# Editing a nanobody against the cyclin-dependent kinases regulatory subunit

The target was the cyclin-dependent kinases regulatory subunit, a small protein that associates with the kinases driving the cell cycle. Its site combined aromatic and aliphatic side chains on β-strands with surrounding loops that carried several acidic residues.

Target sequence: MAHKQIYYSDKYDDEEFEYRHVMLPKDIAKLVPKTHLLSESEWRNLGVQQSQGWVHYMIHEPEPHILLFRRPLPKKPEK

Starting nanobody: EVQLLESGGGEVQPGGSLRLSCAASGFTLRRYLMSWYRQAPGKQREWVSVIILGGGILYAESVKGRFTISRDNAKNTLYLQMSSLRAEDTAVYYCAKKDPRSDTSSEYYWGQGTLVTVKP

Structure prediction before any mutation:
């Protein structure tokens, strides 16, 4: 009942974004809407716990239990 | 113009290996979700593997541990290294490009395919 086994991948990046994917257990995956990308409140309501700024950016239809996230890499001038 | 040209298919014995290539032109391969699919005679096309944006990699359960997807961004080429091949791996293999946009439409661009035959 309280045993949610949400898997969080390691992060990987390119020049602009860092990425991760999150794999949902079967019972939670049934609740994922197929009609739109999830807002932050929606994926937090599914039990995903991660820092701010992550955006669900694409659906991989063959594996709907896998949520694909990215956020911009920090470009920070030192002042 | 977008083109995807698969090559490297052929006949192989069970347990053998093949390396498929997909040369992409008209777009920058690493900016898109790139997949391998396959279609056996009389069957529906099925997903095999994907490199997602940022380089994350996923495999269908039936090929995990036997197939390796990779890409060479300088050559704009996607690869599928297949090993421990079985008769059920016989199919036409396609590479596919998907737009990274948010919609769920099935707007995939497909190559012509390359035939892999695993002899009985």
């Amino acid at each position: 009942m309280a045993h949610k086994q949400i898997y969080y991948s390691d992060k990987y990046d390119d020049e602009e974004f860092e990425y991760r994917h999150v794999m949902l257990p079967k019972d939670i995956a049934k609740l994922v809407p197929k009609t739109h990308l999830l807002s932050e409140s929606e994926w937090r309501n599914l039990g995903v716990q991660q820092s701010q700024g992550w955006v669900h950016y694409m659906i991989h239809e063959p594996e709907p239990h896998i949520l694909l996230f990215r956020r911009p890499l920090p470009k920070k001038p030192e002042k | 113009e977008v083109q995807l040209l698969e090559s490297g298919g052929g006949e192989v014995q069970p347990g053998g290996s093949l390396r498929l290539s997909c040369a992409a032109s008209g777009f920058t391969l690493r900016r898109y979700l790139m997949s391998w699919y396959r279609q056996a005679p009389g069957k529906q096309r099925e997903w095999v593997s994907v490199i997602i944006l940022g380089g994350g990699i996923l495999y269908a359960e039936s090929v995990k541990g036997r197939f390796t997807i990779s890409r060479d961004n300088a050559k704009n080429t996607l690869y599928l290294q297949m090993s421990s091949l079985r008769a059920e791996d016989t199919a036409v293999y396609y590479c596919a490009k998907k737009d990274p946009r948010s919609d769920t439409s099935s707007e995939y661009y497909w190559g012509q395919g390359t035939l892999v035959t695993v002899k009985p």

All structures and binding effects below were computed, and experiments might tell a different story.

At the start, the nanobody's CDR2 lay against the target's strand residues Y19, H21, I66 and L68. CDR1 reached target E15 and M58, while CDR3 and framework residue W47 met the target loop from M58 to E63. Each design was made from, and compared with, the best one so far, called the parent sequence. All edits were to the nanobody.

## 1. G54->F

G54->F, in CDR2, was predicted to destabilize the complex strongly. The glycine had only grazed target Y12, D13 and Y19, and with phenylalanine the nanobody could not be placed reliably. A lightly contacting glycine may mark a spot with little room for a side chain. The parent sequence was kept.

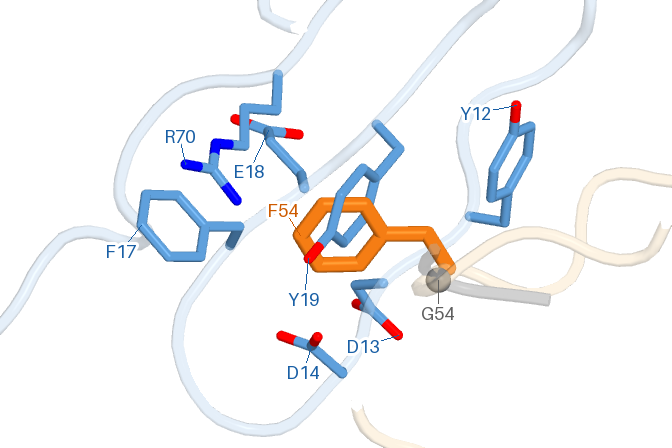
G54->F laid onto the parent's pose, with the old residue in gray, the new one in orange and target residues including Y12, D13 and Y19 in blue. Throughout, dashed lines are the polar contacts of just the one model drawn; the description keeps to bonds found in a majority of the models.

## 2. L53->P + G54->P

The predicted effect of L53->P + G54->P in CDR2 was strongly negative. Binder L53 had rested against target Y19 and Y57, and the variant had no dependable binding mode. Consecutive prolines restrict the backbone and may have distorted the loop, though the pair did not reveal either edit's share of the loss.

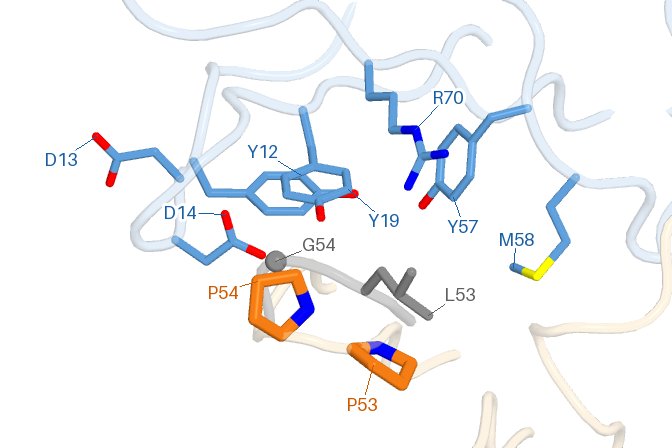
L53->P + G54->P, with target residues including Y12, Y19 and Y57.

## 3. L33->N

In CDR1, L33->N had a large negative predicted effect. Leucine had lain against target M58, whereas the asparagine variant's position on the target was uncertain. A polar amide was probably a poor partner for methionine, since burying it costs hydrogen bonds to water.

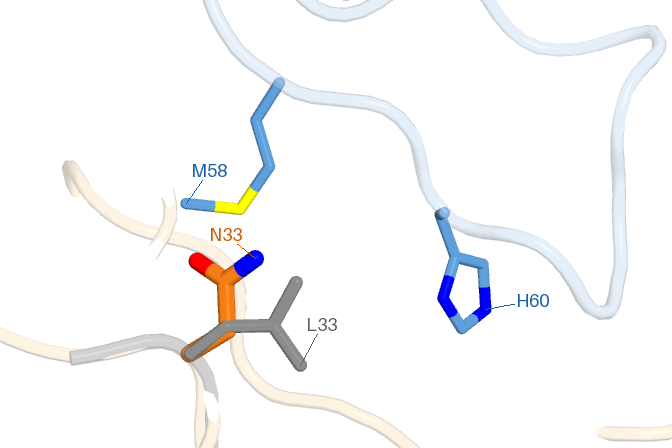
L33->N laid onto the parent's pose, beside target M58 and H60.

## 4. R30->S

R30->S, also in CDR1, was predicted to destabilize the complex greatly. Arginine had formed a salt bridge with target E15, which short, uncharged serine cannot reproduce. No trustworthy arrangement emerged for the variant, so it was unclear whether the charge or another property of arginine mattered.

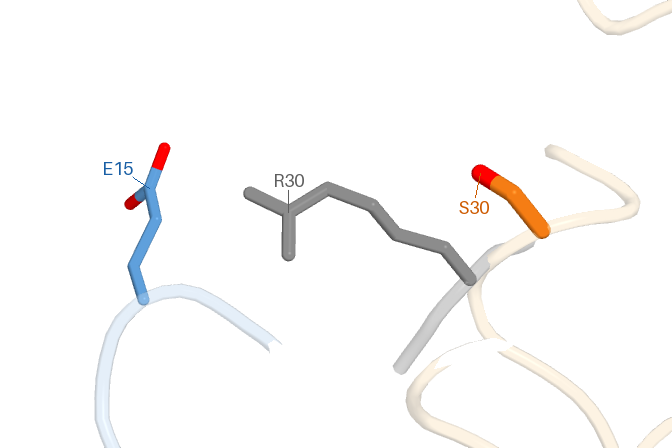
R30->S, shown with target E15.

## 5. L53->V

For L53->V in CDR2, the predicted effect was strongly negative. Leucine had contacted the rings of target Y19 and Y57, and the valine variant could not be positioned with confidence. Valine is also hydrophobic, but it is shorter and branches next to the backbone, which suggested that reach and shape counted here.

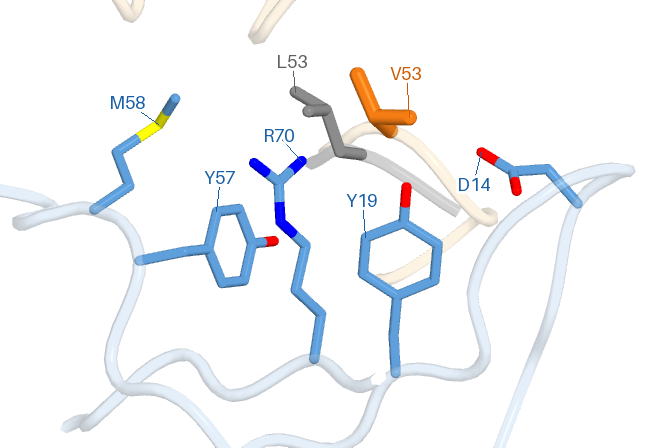
L53->V laid onto the parent's pose, near target Y19, Y57 and M58.

## 6. I52->L

I52->L, in CDR2, was predicted to stabilize the complex strongly. Isoleucine had contacted target Y12 and L68, while leucine kept only L68. Elsewhere, binder P100 lost its close contact with target M58.

These losses did not explain the gain. Moving the branch point away from the backbone may have let the side chain sit more comfortably against the strand. This design became the parent sequence.

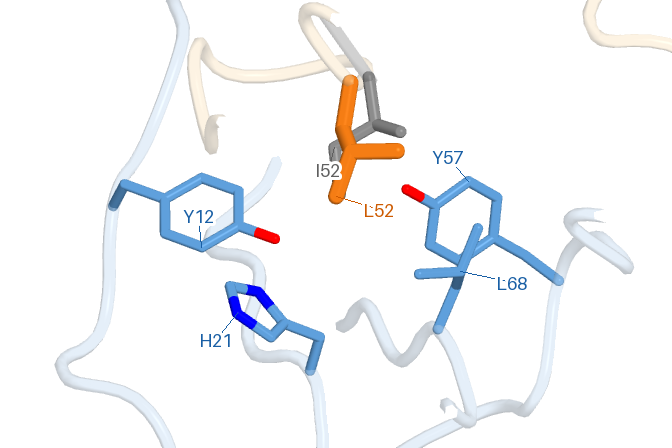
I52->L among target Y12, H21, Y57 and L68.

## 7. L58->Y

The CDR2 edit L58->Y had a strongly negative predicted effect. Leucine had nestled against target H21 and I66, and with tyrosine no reliable complex was obtained. The larger, rigid ring may not have fitted this part of the strand surface.

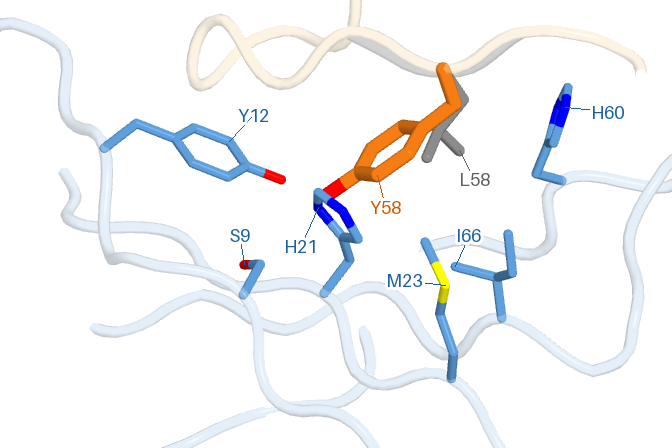
L58->Y laid onto the parent's pose, near target H21, M23 and I66.

## 8. L52->N

L52->N was predicted to destabilize the complex severely. Leucine at this CDR2 position had met target L68, but the variant's placement was unresolved. Asparagine resembles leucine in outline while being polar, so the result pointed to a need for hydrophobic character. L52 stayed in the parent sequence.

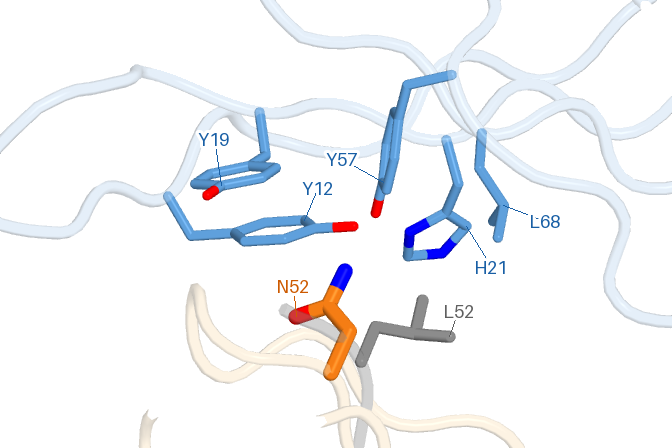
L52->N laid onto the parent's pose, with target residues including Y12, Y57 and L68.

## 9. P100->T

In CDR3, the predicted effect of P100->T was positive. Proline and threonine both only brushed target M58, so the contacts offered no explanation. Releasing proline's backbone constraint might have helped the loop settle. T100 was carried forward alongside L52.

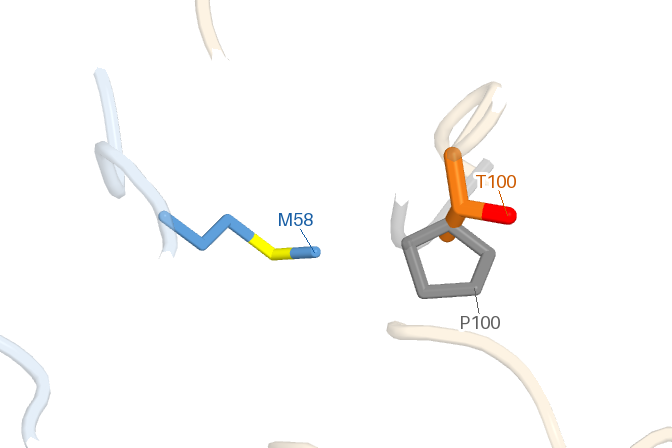
P100->T beside target M58.

## 10. L53->W

L53->W, in CDR2, was predicted to destabilize the complex strongly. Tryptophan kept leucine's contacts with target Y19 and Y57 and added M58. However, binder V50 came away from target H60, binder T104 left target H36, and binder K98 lost its hydrogen bond to the backbone of target I59.

The bulky ring seemed to gain local contact by shifting the rest of the interface. With both valine and tryptophan faring poorly, leucine was retained.

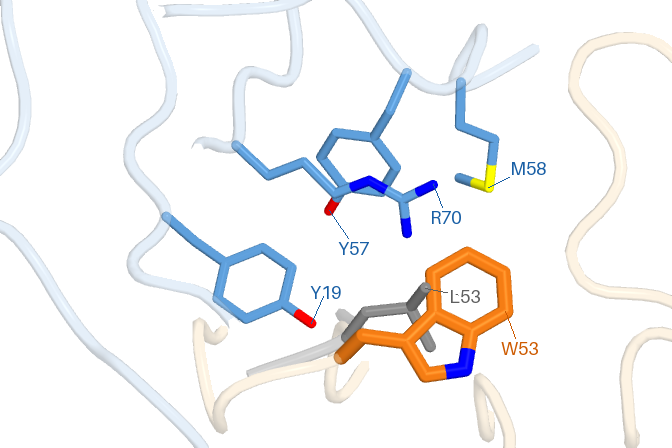
L53->W with target Y19, Y57, M58 and R70.

## 11. L33->F + D103->P

Together, L33->F + D103->P were predicted to stabilize the complex. In CDR1, leucine had reached only target M58, whereas phenylalanine also met Y57 and L68. In CDR3, proline kept aspartate's contact with target L37, added M58 and formed a backbone-to-backbone hydrogen bond with target I59. Binder T100 also settled against target M58.

The aromatic ring plausibly filled a hydrophobic patch more completely. Proline, which has no backbone NH, may have held its carbonyl in place to accept the hydrogen bond. Neither edit was tested alone, so the credit belonged to the pair, and both entered the parent sequence.

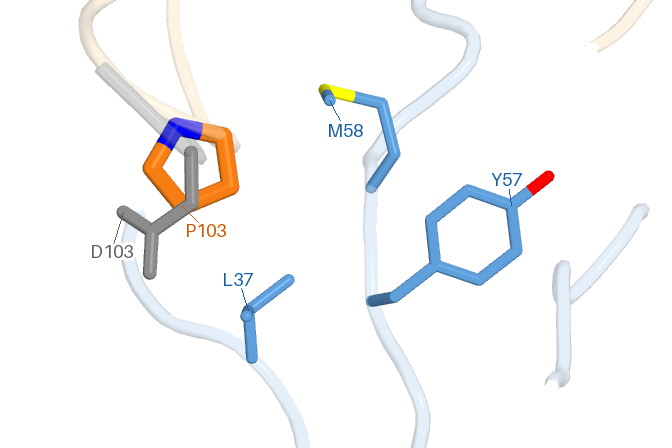
D103->P with target L37, Y57 and M58.

## 12. G54->S

The predicted effect of G54->S in CDR2 was strongly negative. Glycine had skimmed target Y12, D13, D14 and Y19. Serine pressed against target D13, D14 and Y19 and hydrogen-bonded to the backbones of both aspartates.

The added contacts did not account for the loss. One possibility was that the loop needed a backbone conformation that only glycine adopts easily.

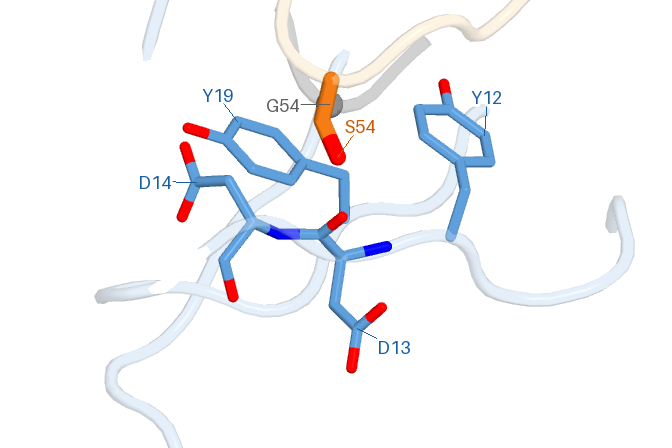
G54->S beside target Y12, D13, D14 and Y19.

## 13. S102->Y

S102->Y, in CDR3, had an essentially neutral predicted effect. Like serine, tyrosine made only glancing contact with target M58, so the added ring apparently found nothing to settle against. The parent sequence kept S102.

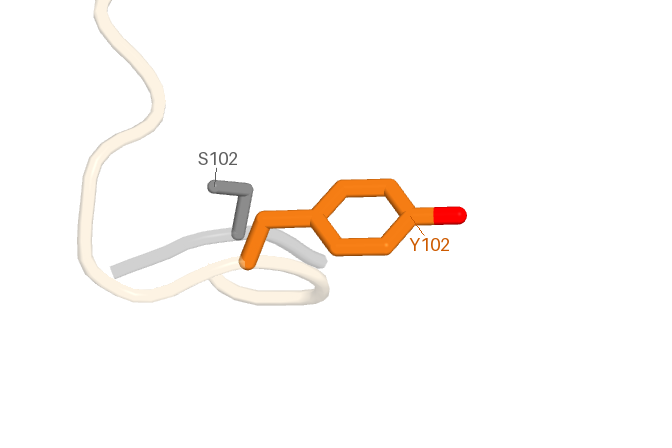
S102->Y, with no target residue near enough to be drawn.

## 14. L58->V

L58->V was predicted to destabilize the complex greatly. Leucine at this CDR2 position had spanned target H21 and I66, but valine reached only H21. Taken with the tyrosine result, this suggested a narrow tolerance for size and shape, with leucine long enough to meet target I66 without crowding the surface.

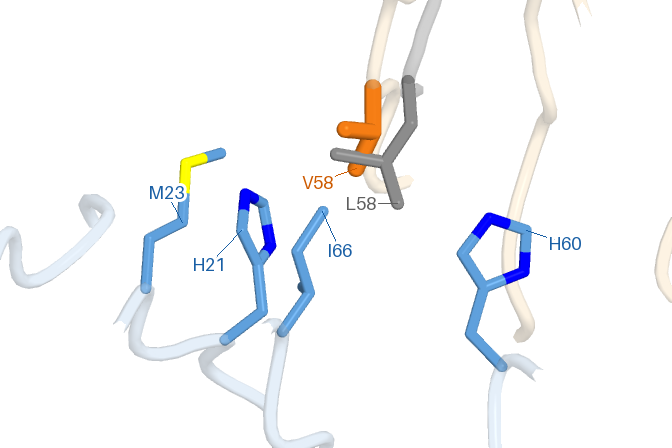
L58->V with target H21, M23, H60 and I66.

## 15. G54->V

G54->V had a large negative predicted effect. Valine turned glycine's faint contacts with target Y12, D13, D14 and Y19 into close ones. Meanwhile, binder R30 lost its salt bridge to target E15, and binder L53 parted from target Y19. The new CDR2 side chain appeared to act as a wedge, displacing nearby interactions.

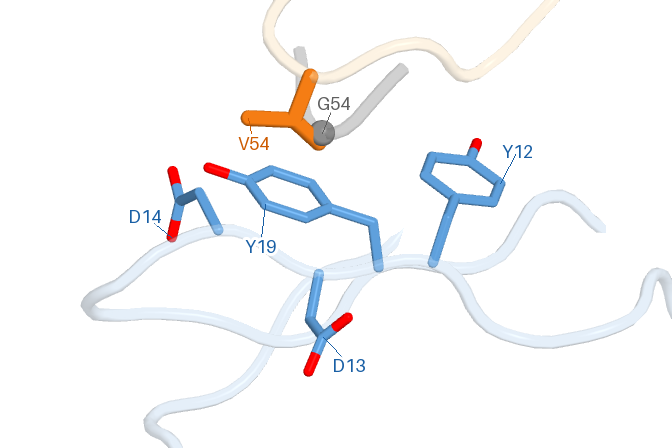
G54->V among target Y12, D13, D14 and Y19.

## 16. G54->L

G54->L was predicted to destabilize the complex strongly. Glycine had sat lightly beside target Y12, D13, D14 and Y19, and with leucine there was no credible placement of the nanobody. Either crowding or backbone strain in CDR2 could have been responsible.

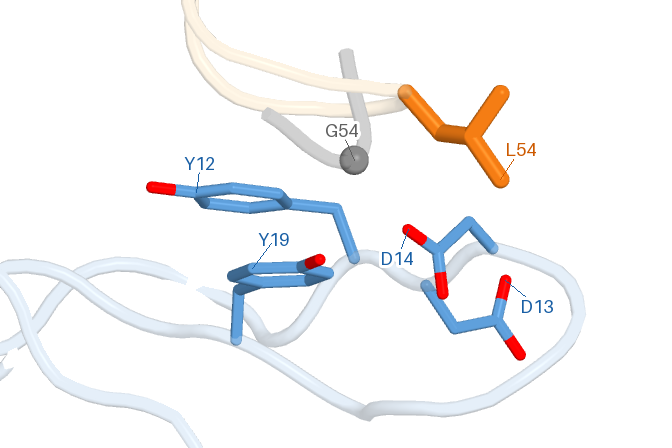
G54->L laid onto the parent's pose, beside target Y12, D13, D14 and Y19.

## 17. G54->T

For G54->T, the predicted effect was strongly negative. The variant's binding geometry was too uncertain to show what replaced glycine's light contacts. Polar, aliphatic and aromatic substitutions had all fared badly at this CDR2 position, which implied that the absence of a side chain was itself the useful feature.

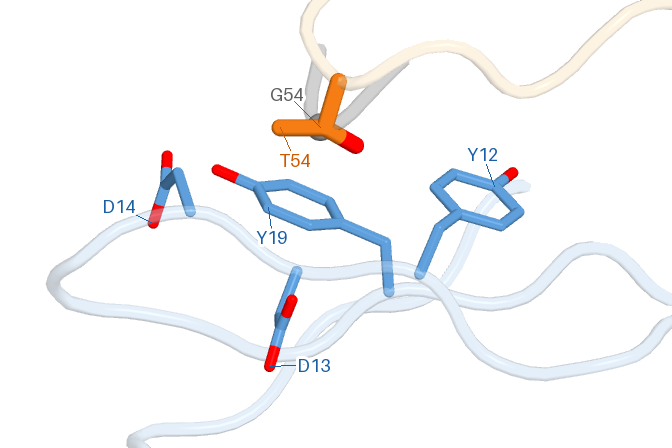
G54->T with target Y12, D13, D14 and Y19.

## 18. R30->H + S106->K

R30->H + S106->K left the predicted stability about unchanged. In CDR1, histidine gave up arginine's salt bridge to target E15 and found no lasting partner. In CDR3, serine had sat against target E61, which lysine only grazed despite its complementary charge.

The edits may have offset each other, or the salt bridge may have been dispensable in this parent sequence. Either way, the earlier R30->S result did not establish that the bridge was essential. Neither edit was carried forward.

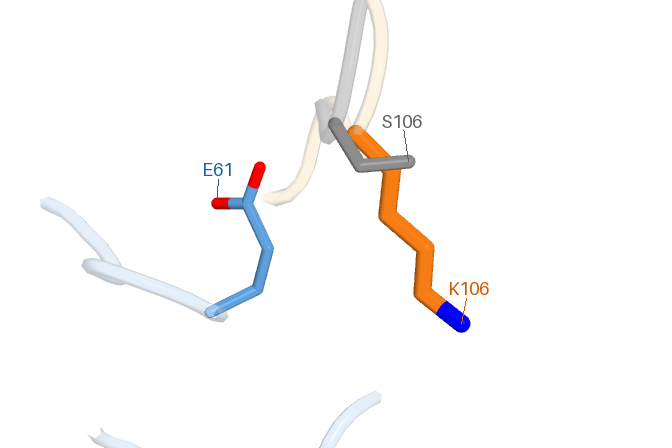
S106->K beside target E61.

## 19. T100->I

The predicted effect of T100->I in CDR3 was roughly neutral. Both side chains branch next to the backbone, and both lay against target M58. Threonine's hydroxyl therefore seemed unnecessary, and extra hydrophobic bulk brought no evident benefit. The parent sequence kept T100.

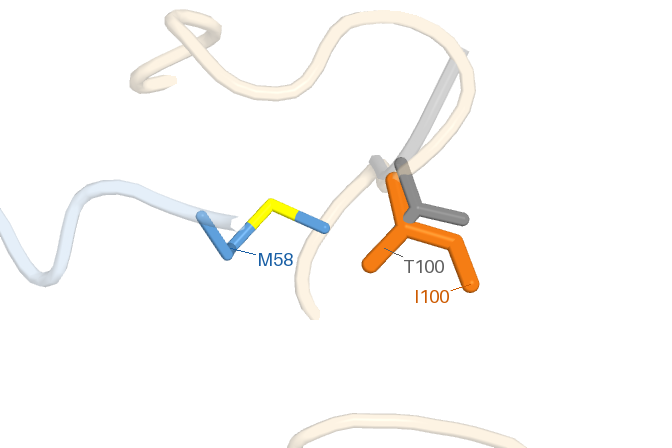
T100->I beside target M58.

## The resulting nanobody

The best design overall was design 11, which carried L33->F + I52->L + P100->T + D103->P. It was predicted to form a much more stable complex than the starting nanobody, and its interface was modelled with confidence.

Final sequence: EVQLLESGGGEVQPGGSLRLSCAASGFTLRRYFMSWYRQAPGKQREWVSVILLGGGILYAESVKGRFTISRDNAKNTLYLQMSSLRAEDTAVYYCAKKDTRSPTSSEYYWGQGTLVTVKP

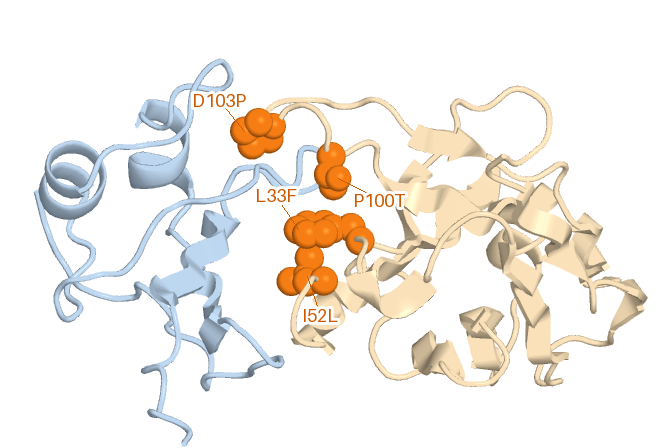
The whole final complex, with the target in pale blue, the nanobody in pale orange and the side chains that differ from the start as orange spheres.

## What this target wanted from a binder

On the target's strands, the predictions favored closely fitted hydrophobic side chains: binder L52 against target L68, binder L53 against target Y19, and binder L58 against target H21 and I66. Beside them, binder position 54 did best as glycine.

Around target M58, they favored the combination of an aromatic F33 and a rigid P103 in the binder, with either threonine or isoleucine at position 100. Target E61 was held by a salt bridge from binder K98 and hydrogen bonds from binder Y37 and Y108, while binder W47 and V50 covered target H60. Those binder positions were never edited, so their importance was inferred from contacts alone. Binder R30, facing target E15, remained a reasonable choice, although the evidence for its salt bridge was mixed.

The predictions argued against every side chain tried at binder position 54, against polar asparagine at 33 or 52, against serine at 30, and against shorter or aromatic replacements for the leucines at 53 and 58. They also disfavored edits that gained contact at one spot while loosening the interface elsewhere.